How do you grip a surface that is oily in one place and charged right beside it? That is the problem posed by this site on the damage-inducible protein DinB from Flavobacteriaceae. A strand mixes acidic and hydrophobic side chains, and the neighboring helices add aromatic, polar and charged groups. Our candidate is a 79-residue minibinder. Every structure and outcome here is computed, with nothing measured at the bench.

Target: MDTLKNLREELTAEYITTQNFLEGFPTNKNDYAPHSKSMKLGSLTNHILDIFGWPYIILNTDFIDLSSDYKPIIGEDKKSLQDKLDSEFNKSITALEEAKEEDLEPQWSIRKDGIKLMEWSKYGAMRQGLNQITHHRAQLGVYFRLLDIPVPGSYGPSADTTTT

Starting binder: SEDLSVVEEDGKFILRMEDPFIMAAGVKSAKKLRDFLLYMMEKGIVDKEDIRDLIDSLKDEGRMKELKKELEELVEDYS

Each round mutates the working design, the best so far, and is judged against it. Residues mentioned below 50 are the binder's, and those from 50 up are the target's.

Round 1: what happens with A24I and E42K together?

Prediction: The modelled interface deteriorates sharply, leaving no reliable pose. Binder Ala24, in the third strand, had made backbone hydrogen bonds with target Asp65, while Glu42, in the first helix, formed a salt bridge with target Lys91. A bulkier strand residue or a lysine facing a lysine could be responsible.

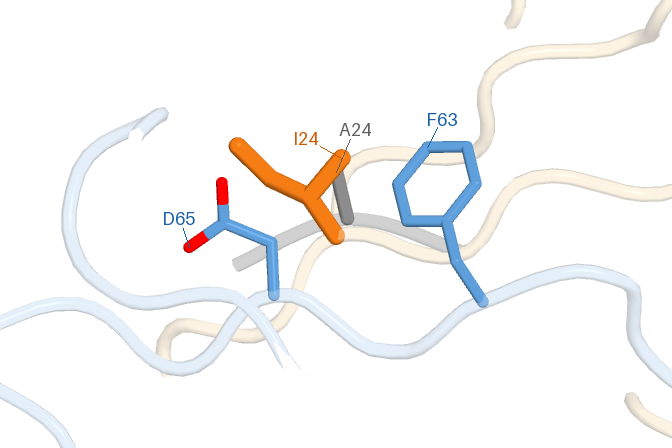
A24I near target Phe63 and Asp65, with the old side chain gray, the new one orange and target residues blue. These views use one predicted model apiece and draw its polar contacts as dashes; the text counts only contacts that most of the models share.

Round 2: how does G26L fare?

Prediction: It is expected to hurt badly, and the binder cannot be placed with confidence. Gly26 pairs its backbone with target Asp62 and Phe63. Strands this close may leave little room for a side chain.

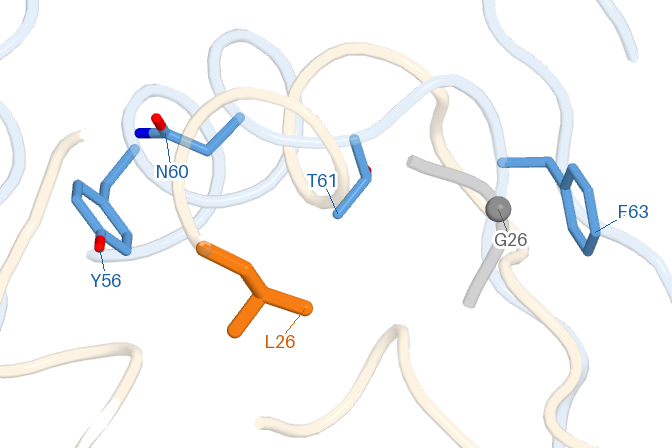
G26L overlaid on the earlier pose, with target Tyr56, Asn60, Thr61 and Phe63.

Round 3: what about A25M, one position back?

Prediction: This mutation is predicted to be very harmful, with no dependable pose. Ala25 only grazes target Thr61, Phe63 and Ile64, and methionine may be too long for that space.

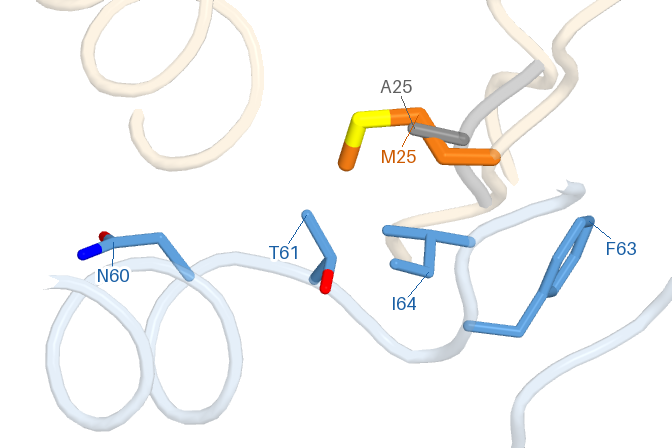
A25M overlaid on the earlier pose, with target Asn60, Thr61, Phe63 and Ile64.

Round 4: what do D35N and F36M do in the first helix?

Prediction: The modelled interface improves greatly. Asn35 keeps the backbone hydrogen bond that Asp35 made to target Tyr56, and also packs against and hydrogen-bonds to Asn60. Phe36 rested on target Thr61, whereas Met36 reaches Ile57 and Asn60 too. A neutral amide and a flexible hydrophobic chain plausibly fit better, though neither can be credited alone. Nearby, binder Ile22 takes over from Phe21 in backbone pairing with target Ser67. This becomes the working design.

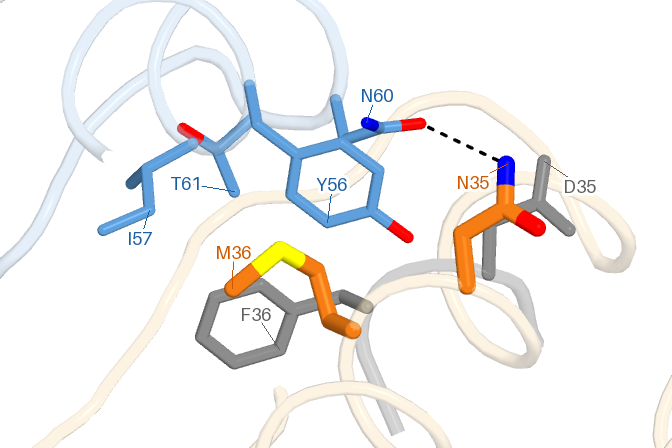
D35N and F36M with target Tyr56, Ile57, Asn60 and Thr61.

Round 5: what does V27I change?

Prediction: It is expected to help. Val27, in the third strand, only brushes target Asn60 and Thr61, while isoleucine packs against Thr61. The extra carbon probably closes a small gap, although binder Lys12 loses its packing on Asp62. Ile27 joins the working design.

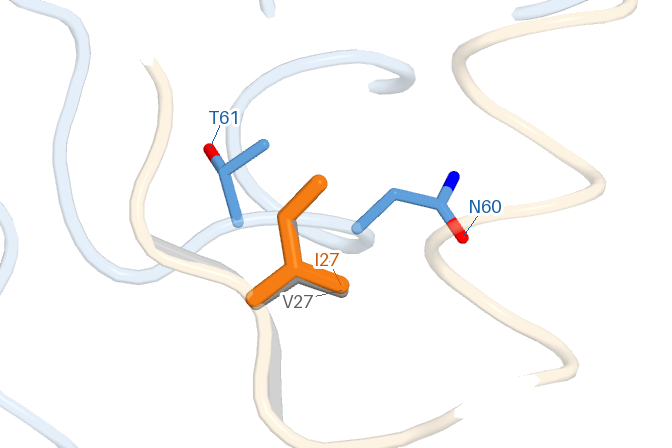
V27I beside target Asn60 and Thr61.

Round 6: how do K12E and I45L play out?

Prediction: The pair is predicted to be harmful. Lys12, in the second strand, forms a salt bridge with target Asp62, and glutamate puts a like charge there instead. Loop residue Leu45 packs on target Ile73, which Ile45 hardly reached, but repulsion may outweigh that gain. Binder Phe21 also loses its contacts with Asp65 and Ser67.

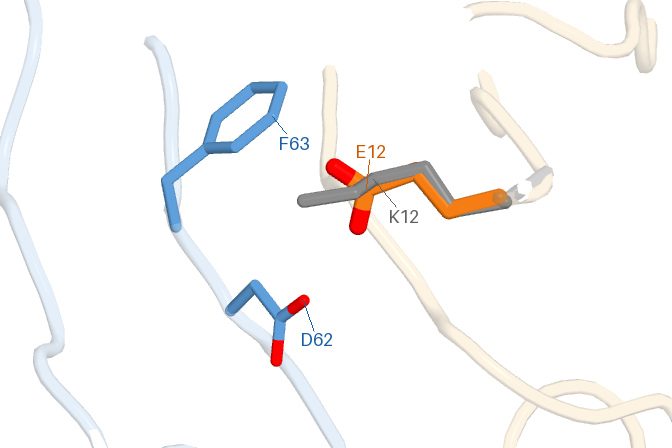
K12E with target Asp62 and Phe63.

Round 7: what is the effect of A24T?

Prediction: The modelled interface deteriorates. Threonine keeps alanine's backbone pairing with target Asp65 and adds packing on Phe63, while binder Phe21 shifts from Asp65 and Ser67 to Tyr70. A branched side chain may sit awkwardly here, which would also fit the isoleucine in round 1.

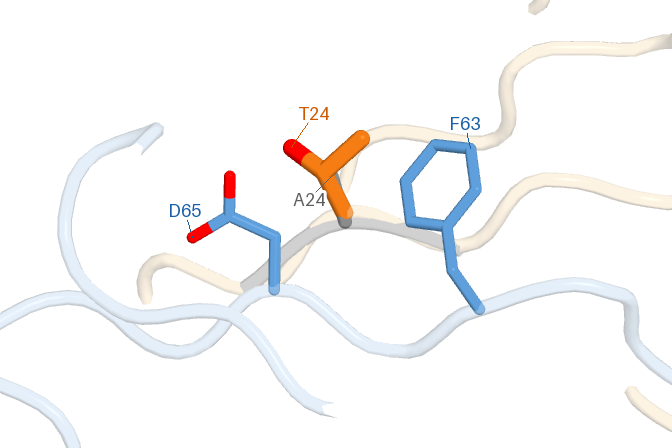
A24T with target Phe63 and Asp65.

Round 8: what about S1G, at the binder's N-terminus?

Prediction: It is expected to hurt severely, and no trustworthy pose emerges. Ser1 has no consistent contact with the target, so the contacts do not explain this result.

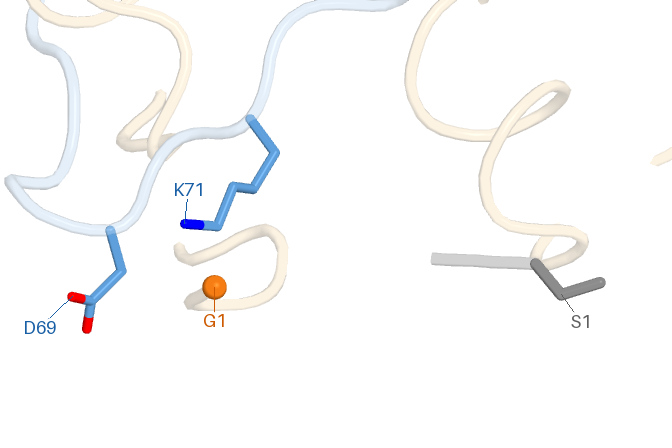
S1G overlaid on the earlier pose, with target Asp69 and Lys71.

Round 9: what follows from I22K and M36W?

Prediction: The modelled interface deteriorates markedly. Lys22 retains the backbone pairing with target Ser67 but trades isoleucine's packing on Tyr70 for Asp69. Trp36 keeps methionine's contacts with Ile57 and Thr61, gains Ile64 and loses Asn60. Either the lost hydrophobic contact or the large, rigid ring could be at fault.

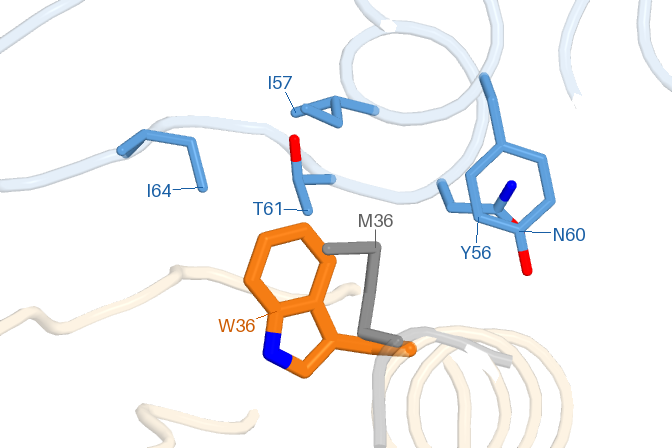
M36W with target Tyr56, Ile57, Asn60, Thr61 and Ile64.

Round 10: how does the binder respond to F21M and L38R?

Prediction: These mutations are expected to hurt. In the loop, Met21 keeps a backbone hydrogen bond to target Ser67 but loses the ring's packing on Asp65 and Ser67. Leu38 skimmed target Lys91, and Arg38 finds no steady partner. Binder Asn35 also stops packing on Asn60. Thinner packing may explain the outcome.

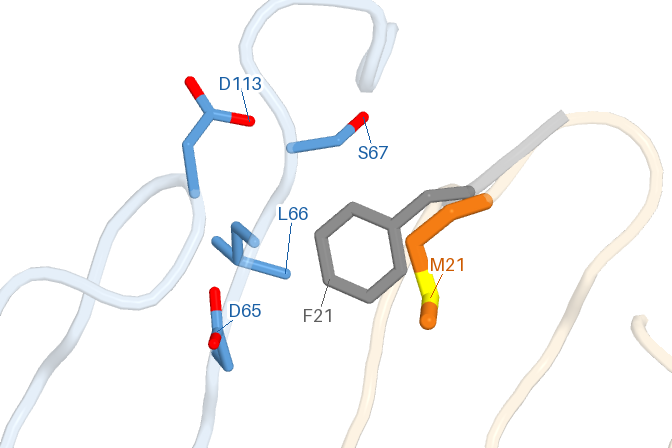
F21M with target Asp65, Leu66, Ser67 and Asp113.

Round 11: where do K32Q and Y39F lead?

Prediction: Together they are predicted to be harmful. Gln32 still packs on target Asn60, removes a positive charge near Lys122 and hydrogen-bonds to the Leu59 backbone. Phe39 preserves tyrosine's packing on target Tyr56, Ile57, Glu88 and Lys91 but cannot hydrogen-bond to Glu88. The missing hydroxyl is a reasonable suspect, though it is not tested alone.

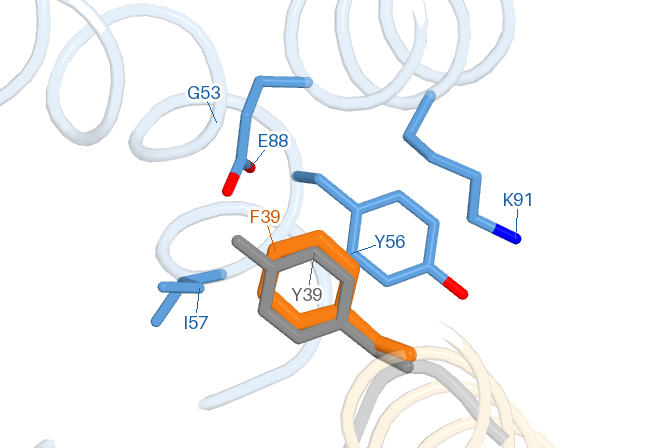
Y39F with target Gly53, Tyr56, Ile57, Glu88 and Lys91.

Round 12: what does M23L do in the third strand?

Prediction: The modelled interface deteriorates. Met23 lies against target Tyr70, while leucine makes only glancing contact with Asp65 and Leu66. Methionine's longer reach may matter.

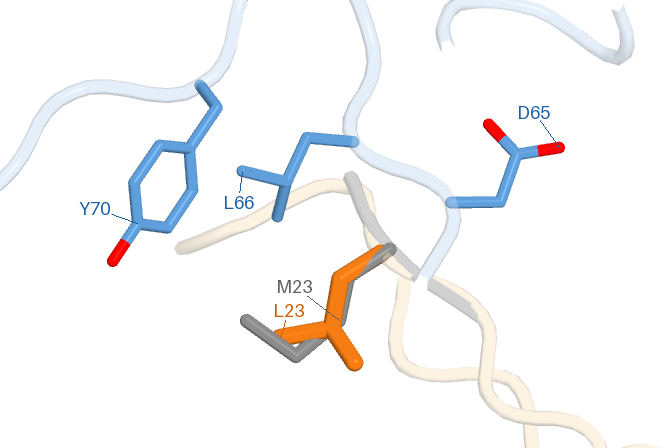
M23L with target Asp65, Leu66 and Tyr70.

Round 13: and M23P at the same position?

Prediction: Proline is expected to hurt as well. It packs on target Leu66 but, like leucine, gives up Tyr70, suggesting a shared cause. Both variants also loosen binder Phe21 from Asp65 and Ser67, although that shift accompanies several unrelated mutations.

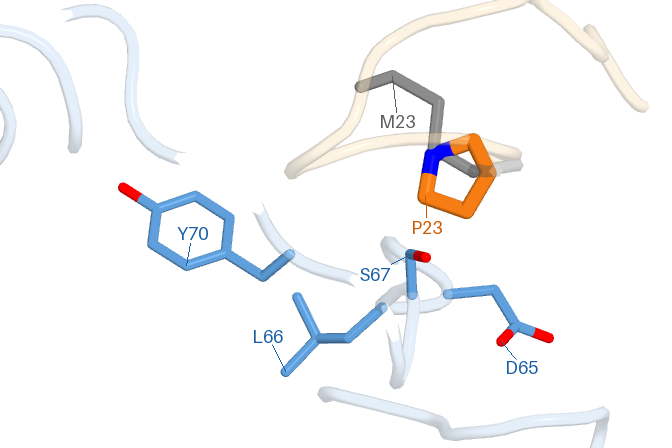
M23P with target Asp65, Leu66, Ser67 and Tyr70.

Round 14: what comes of K32A and N35D?

Prediction: The combination is predicted to be highly harmful, with no credible pose. Lys32 and Asn35 both packed on target Asn60, and Asn35 hydrogen-bonded to it. Shortening one and returning the other to aspartate may undermine that shared hold.

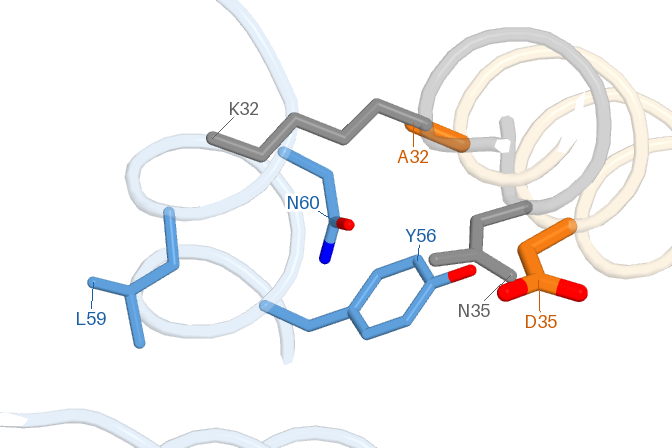
K32A and N35D with target Tyr56, Leu59 and Asn60.

Round 15: how does G26E turn out?

Prediction: The modelled interface deteriorates steeply. Glu26 keeps glycine's backbone pairing with target Asp62 and Phe63 and packs on both, but brings a negative charge close to Asp62. Binder Ile14 loses its contact with Phe63. Since uncharged leucine also fared badly, repulsion probably adds to a problem of space.

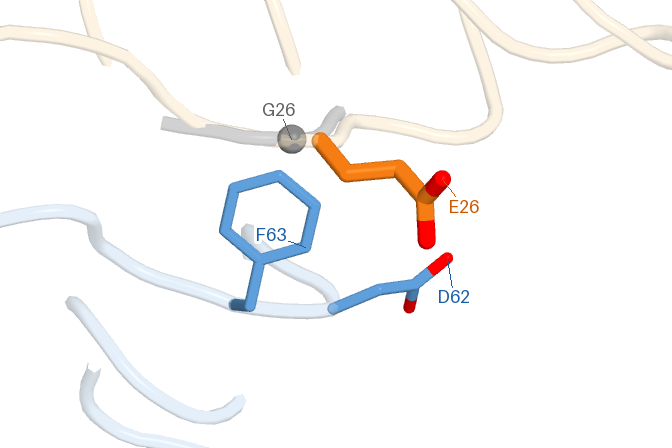
G26E with target Asp62 and Phe63.

Round 16: what happens with G26H and N35W?

Prediction: They are expected to hurt greatly, and the binder's placement becomes uncertain. Histidine puts a ring where glycine paired with the target strand, and tryptophan removes the amide suited to target Asn60. Crowding at either site could account for it.

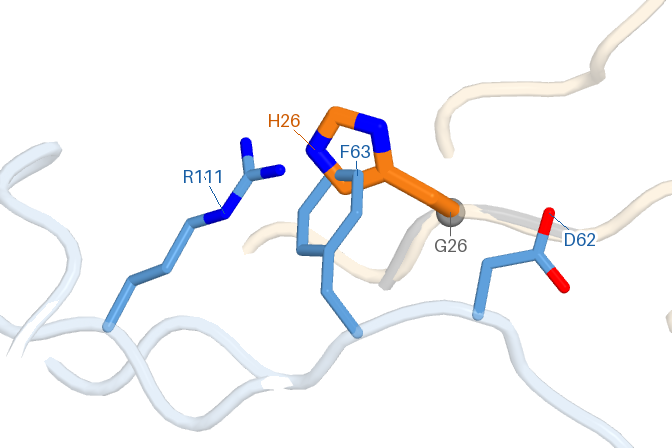
G26H overlaid on the earlier pose, with target Asp62, Phe63 and Arg111.

The best design overall comes from round 5 and carries V27I, D35N and F36M. It is predicted to bind far better than the start, with a confidently modelled interface.

Final binder: SEDLSVVEEDGKFILRMEDPFIMAAGIKSAKKLRNMLLYMMEKGIVDKEDIRDLIDSLKDEGRMKELKKELEELVEDYS

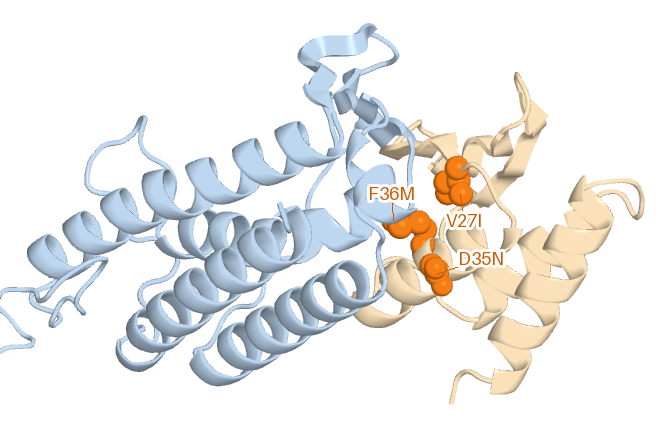
The final complex, with the target pale blue, the binder pale orange and the changed side chains as orange spheres.

So what does this target want? The predictions favor a binder strand that pairs through Ile22, Ala24 and Gly26 with target Ser67, Asp65, Phe63 and Asp62. Positions 24 to 26 do best small, as alanine, alanine and glycine. Hydrophobic side chains flank them: Phe21 on target Asp65 and Ser67, Ile22 and Met23 on Tyr70, and Ile27 on Thr61.

In the helix, they favor a neutral amide at 35 facing target Asn60, together with flexible methionine at 36 against Ile57, Asn60 and Thr61. The best model also keeps Tyr39's hydroxyl for target Glu88 and pairs opposite charges: binder Lys12 with Asp62, Glu42 with Lys91, and Lys43 with Asp50 and Glu88. Several of these preferences rest on paired mutations and remain tentative. The modelled results argue against bulk in the middle of the strand, large rings at 35 or 36, and acidic side chains near target Asp62.